# A nanobody on the surface of a RadC homolog

The surface this nanobody covers is a patch of largely hydrophobic β-strands, bordered by loops and a helix that bring polar and acidic groups. It belongs to the target, a DNA repair protein RadC homolog from Enterobacterales, possibly a single domain of it. Every structure here, and every gain, loss or lack of change in binding, is estimated by computer rather than measured.

Target sequence: MAHQEREVFIVMYLDNQHCLLGCETLFTGTLSHTEVHPREVVKLALKHNAAAVILAHNHPSGTREISQQDKHITQRIVKALALVEVRVLDHLVVGNEVVSFAEQGLL

Starting nanobody: QVQLQESGGGLVQAGGSLRLSCAASGNTVNVVRMGWYRQAPGKEREFVAGITPGFTSYADSVKGRFTISRDNAKNTVYLQMNSLKPEDTAVYYCAAFSLRSEEEYWGQGTQVTVSS

Residues are numbered sequentially along each chain, without an antibody numbering scheme. Each round makes substitutions in the nanobody and is compared with the current lead, the best design up to that point.

## CDR2 beside the target's helix

Round 1. What does P53K/G54Q do in CDR2?

Prediction: The pair is predicted to improve binding and becomes the current lead. P53 rested against target L92 and V98. K53 hydrogen-bonds to the V98 backbone, packs against V98 and S100, and forms a salt bridge with E103. Q54 lies against target A102 and E103, which glycine only grazed. Longer polar side chains seem to suit this acidic edge, though neither is tested alone.

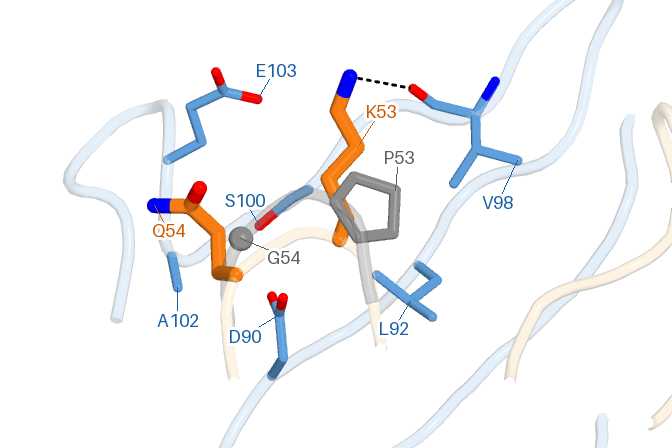
P53K/G54Q with target V98, S100, A102 and E103, showing old side chains in gray, new ones in orange and target residues in blue. Throughout, dashed lines are the polar contacts of just the one model drawn; a bond that most other predictions lack is treated as absent in the text.

## The target's H18 loop

Round 2. How does R33F/S57G, in CDR1 and CDR2, fare?

Prediction: It is predicted to impair binding severely. In the current lead, R33 and S57 both hydrogen-bond to the backbone of target H18, and R33 also touches M12. The variant cannot be placed reliably, but neither new side chain could make those bonds.

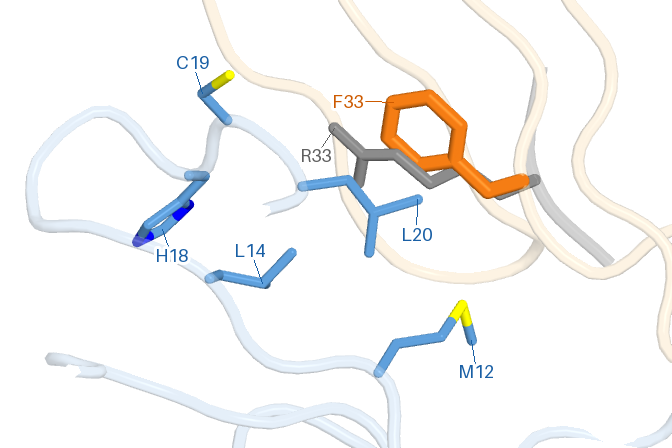
R33F, laid onto the earlier design's pose, near target M12, H18 and C19.

Round 3. What about R33Y with A59N in CDR2?

Prediction: These substitutions are predicted to impair binding, and the pose is uncertain. A59 only brushed target Q17, whereas R33 gripped the H18 backbone. Both aromatic replacements of R33 have partners, so the arginine's importance remains an inference.

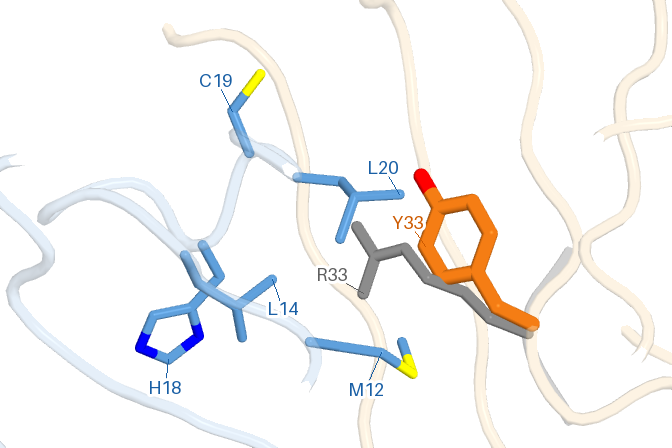
R33Y near target M12, H18 and C19.

## CDR3 on the strands

Round 4. What follows from E102Q in CDR3?

Prediction: This substitution is predicted to improve binding and is carried forward. Like the glutamate, Q102 touches target V8 and T25 and hydrogen-bonds to T25, and it adds contact with I10. A neutral amide probably sits more comfortably than a charge beside these hydrophobic residues.

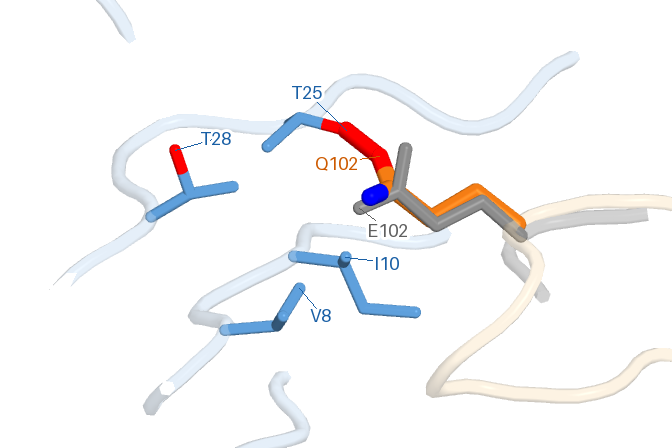
E102Q with target V8, I10 and T25.

Round 5. How does CDR3 respond to R100S/Q102L?

Prediction: The pair is predicted to impair binding greatly. No dependable pose emerges. Serine cannot reproduce R100's salt bridge with target E5, and leucine cannot supply Q102's hydrogen bond to T25, but the two effects cannot be separated.

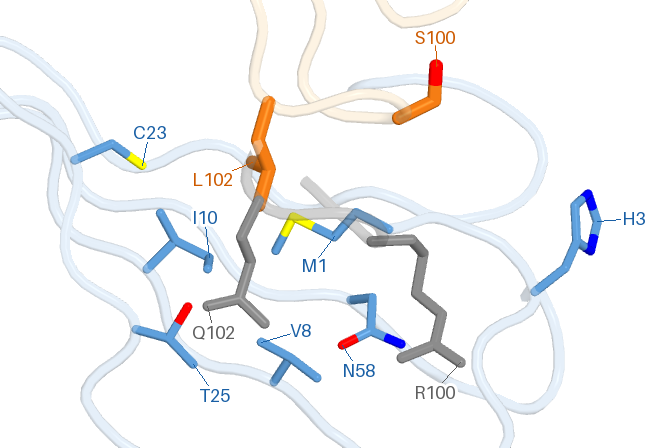
R100S/Q102L near target V8, I10, T25 and N58.

Round 6. What happens with Q54R/Q102Y?

Prediction: This too is predicted to impair binding sharply, with the placement unresolved. Q54 lay against target A102 and E103, and Q102 against V8, I10 and T25. Arginine might seem a match for E103, but either larger side chain could crowd its site.

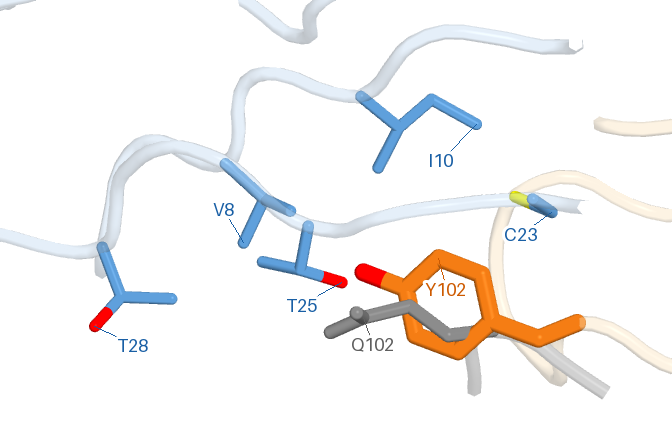
Q102Y near target V8, I10 and T25.

Round 7. And T52D in CDR2 with Q102F?

Prediction: The combination is predicted to impair binding heavily and gives no trustworthy structure. Aspartate brings a charge where T52 touched hydrophobic target I54, while phenylalanine cannot hydrogen-bond to T25. The variants with leucine or a ring at 102 point toward keeping glutamine, although each carries another substitution.

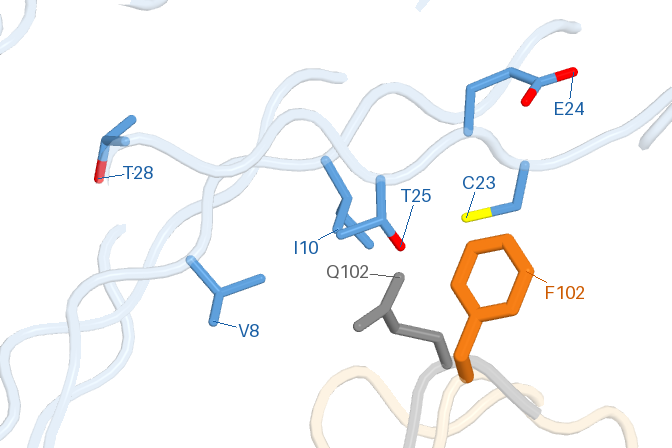
Q102F near target V8, I10 and T25.

## The patch around target L89

Round 8. What does F55Y do in CDR2?

Prediction: Binding is predicted to stay about the same, so the current lead stands. F55 packs against target L89, D90 and A102. Tyrosine keeps L89 and hydrogen-bonds to its backbone but loses the other contacts, apparently an even trade.

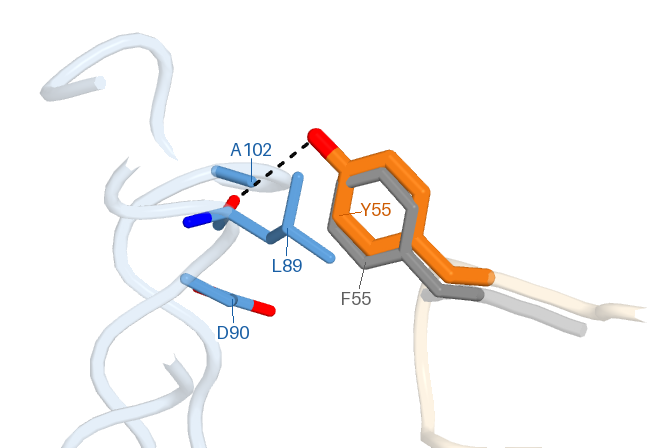
F55Y with target L89, D90 and A102.

Round 9. How does F55W/A59V compare?

Prediction: It is predicted to impair binding. W55 also hydrogen-bonds to the target L89 backbone, but packs against H18 and L89, leaving D90 and A102. V59 makes no lasting contact where alanine skimmed Q17. The larger ring may fit less well, though valine could contribute.

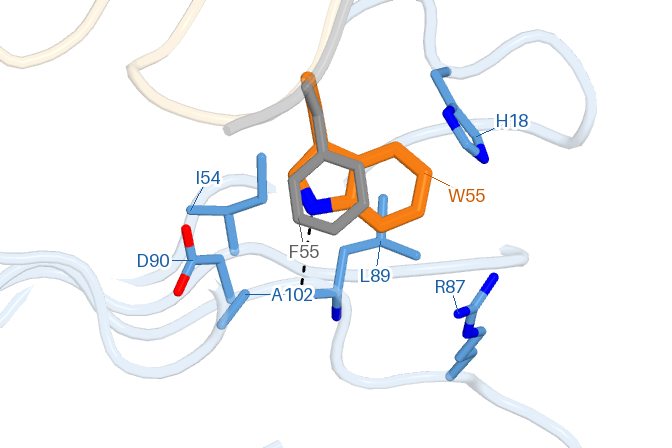
F55W with target H18, L89, D90 and A102.

## The strands and their edges

Round 10. What is the effect of Q54W/R100F?

Prediction: The pair is predicted to impair binding markedly, and its position on the target is unclear. Rings replace Q54, beside target A102 and E103, and R100, the partner of E5. Their rigid bulk may be awkward at either edge.

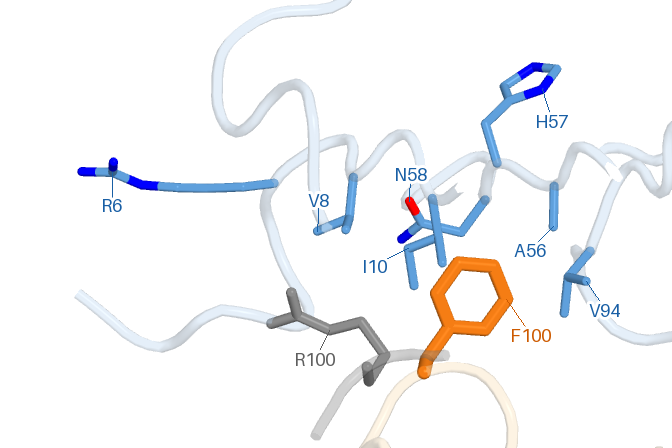
R100F near target V8, I10, N58 and V94.

Round 11. What about N30L in CDR1 with F97Y in CDR3?

Prediction: Together they are predicted to impair binding strongly. L30 packs against target V94, which asparagine hardly reached. Y97 keeps phenylalanine's contacts with target I10 and C23, while nanobody L99 loses target N58. These modest shifts do not explain the drop, though a hydroxyl may be costly on such a hydrophobic patch.

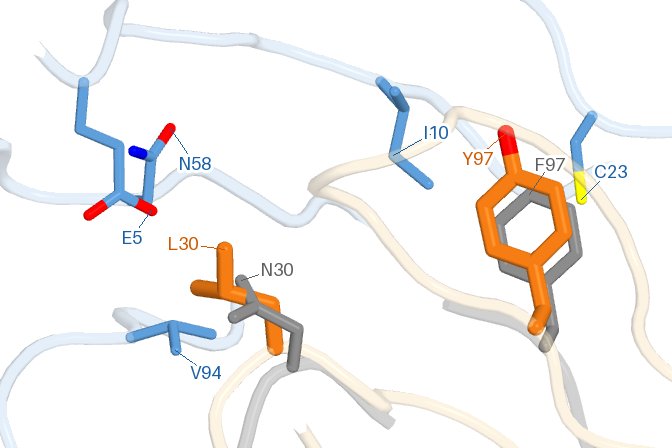
N30L/F97Y with target I10, C23, N58 and V94.

Round 12. What does K53D do by itself?

Prediction: It is predicted to impair binding drastically, leaving no credible pose. K53 reached the target V98 backbone and paired with E103. Aspartate is shorter, cannot donate that hydrogen bond and would probably repel E103. This single substitution supports a specific role for the lysine.

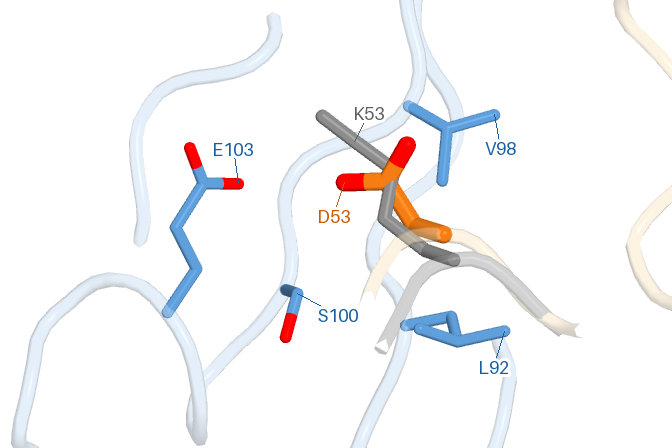
K53D near target V98, S100 and E103.

Round 13. How does V32I in CDR1 fare with R100I?

Prediction: The pair is predicted to improve binding and joins the current lead. V32 touched target M12 and L92, while I32 here touches only M12. I100 gives up the E5 salt bridge and packs against target N58. The contacts do not account well for the gain, and neither substitution can claim it alone. The salt bridge appears dispensable, so its loss need not explain rounds 5 and 10.

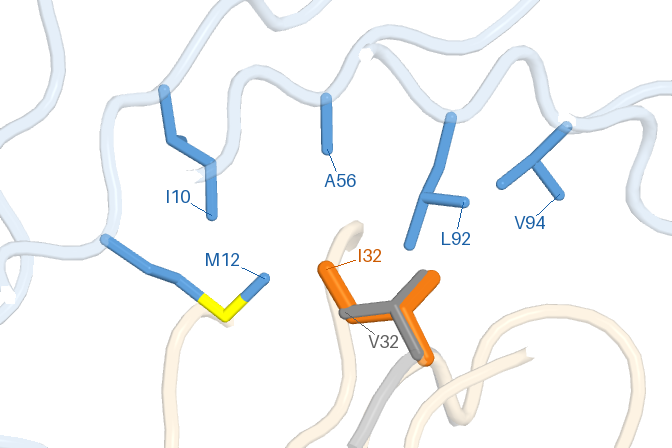
V32I with target M12 and L92.

## CDR2 and CDR3 across the interface

Round 14. What comes of F55Y/Q102E?

Prediction: This is predicted to impair binding greatly. Y55 hydrogen-bonds to the target L89 backbone and retains L89 and D90 contacts, but loses A102. E102 keeps the T25 hydrogen bond and gains a salt bridge with target R6, while losing V8. A new salt bridge need not mean a better design.

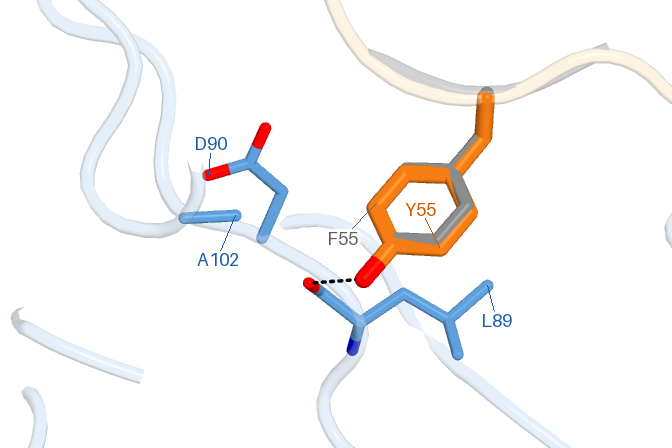
F55Y with target L89, D90 and A102.

Round 15. What does F55Y alone do to the current lead?

Prediction: Again, it is predicted to leave binding essentially unchanged and is not kept. Tyrosine exchanges contact with target A102 for the L89 backbone bond. This points to Q102E as the main cause of the drop in round 14, in agreement with round 4.

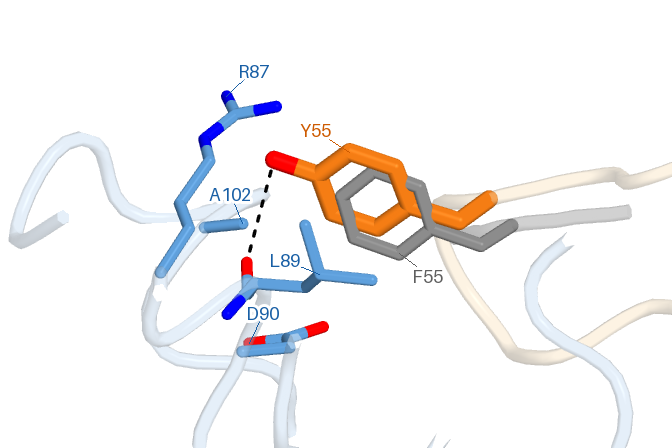
F55Y with target R87, L89, D90 and A102.

Round 16. What follows from Y58N in CDR2?

Prediction: Y58N is predicted to improve binding and is carried forward. Both side chains make only glancing contact with target Q17. Nanobody D60 gains packing against Q17, while R33, K53 and Q102 lose packing against target M12, V98 and T25, respectively. The contacts offer no clear explanation, and the effect may be indirect.

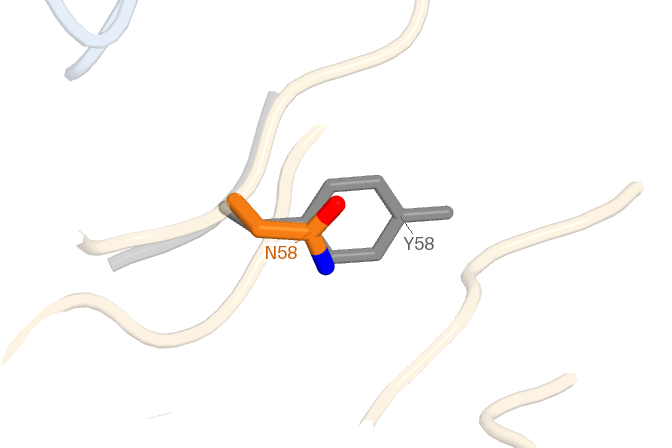
Y58N, with no target residue close enough to be drawn.

Round 17. How does S57L/F97M fare?

Prediction: It is predicted to impair binding severely. S57 hydrogen-bonded to the target Q17 backbone and touched H18, whereas leucine packs against L14. Nanobody R33 and D60 also lose their hydrogen bonds to this loop. M97 retains target I10 and C23 but loses M12. A loosened hold on the loop is a plausible cause, though methionine may share the responsibility.

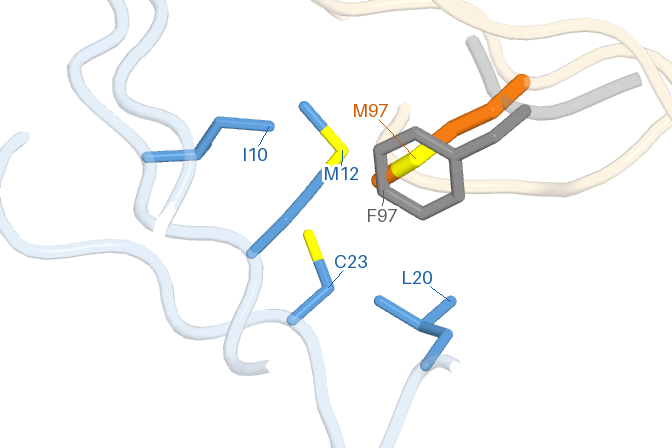
F97M with target I10, M12 and C23.

## What this target wants from a binder

The best design overall comes from round 16 and carries V32I/P53K/G54Q/Y58N/R100I/E102Q. It is predicted to improve binding greatly over the start, with a confidently modelled interface.

Final nanobody: QVQLQESGGGLVQAGGSLRLSCAASGNTVNVIRMGWYRQAPGKEREFVAGITKQFTSNADSVKGRFTISRDNAKNTVYLQMNSLKPEDTAVYYCAAFSLISQEEYWGQGTQVTVSS

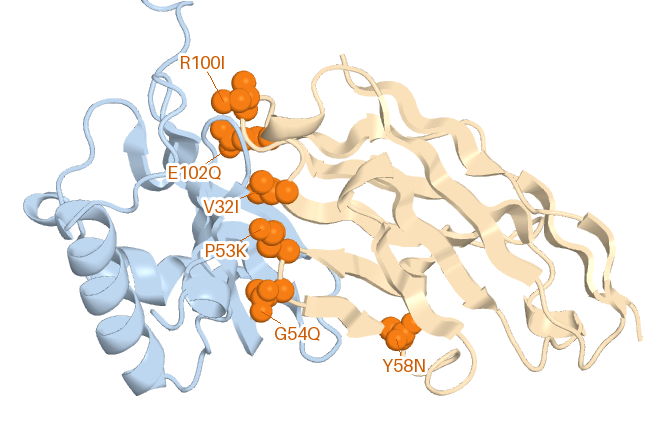
The whole final complex, with the target in pale blue, the binder in pale orange and side chains that differ from the start as orange spheres.

The predictions favor a hydrophobic center, with nanobody I32 on target M12 and L92, F97 on I10, M12 and C23, and L99 on I10, V94 and nearby residues. Nanobody I100 lies against target N58, and position 55 accepts phenylalanine or tyrosine beside target L89.

Around that center, they favor well-matched polar groups. Nanobody K53 reaches the target V98 backbone and E103, with Q54 alongside. Nanobody R33, S57 and D60 hold the target's Q17–H18 loop, and neutral Q102 hydrogen-bonds to target T25. Asparagine is preferred to tyrosine at nanobody position 58, for unclear reasons.

The predictions argue most clearly against aspartate at nanobody position 53 and glutamate at 102. On the weaker evidence of paired substitutions, they also discourage rings at 33, 100 and 102, larger side chains at 54, and replacing S57 or F97.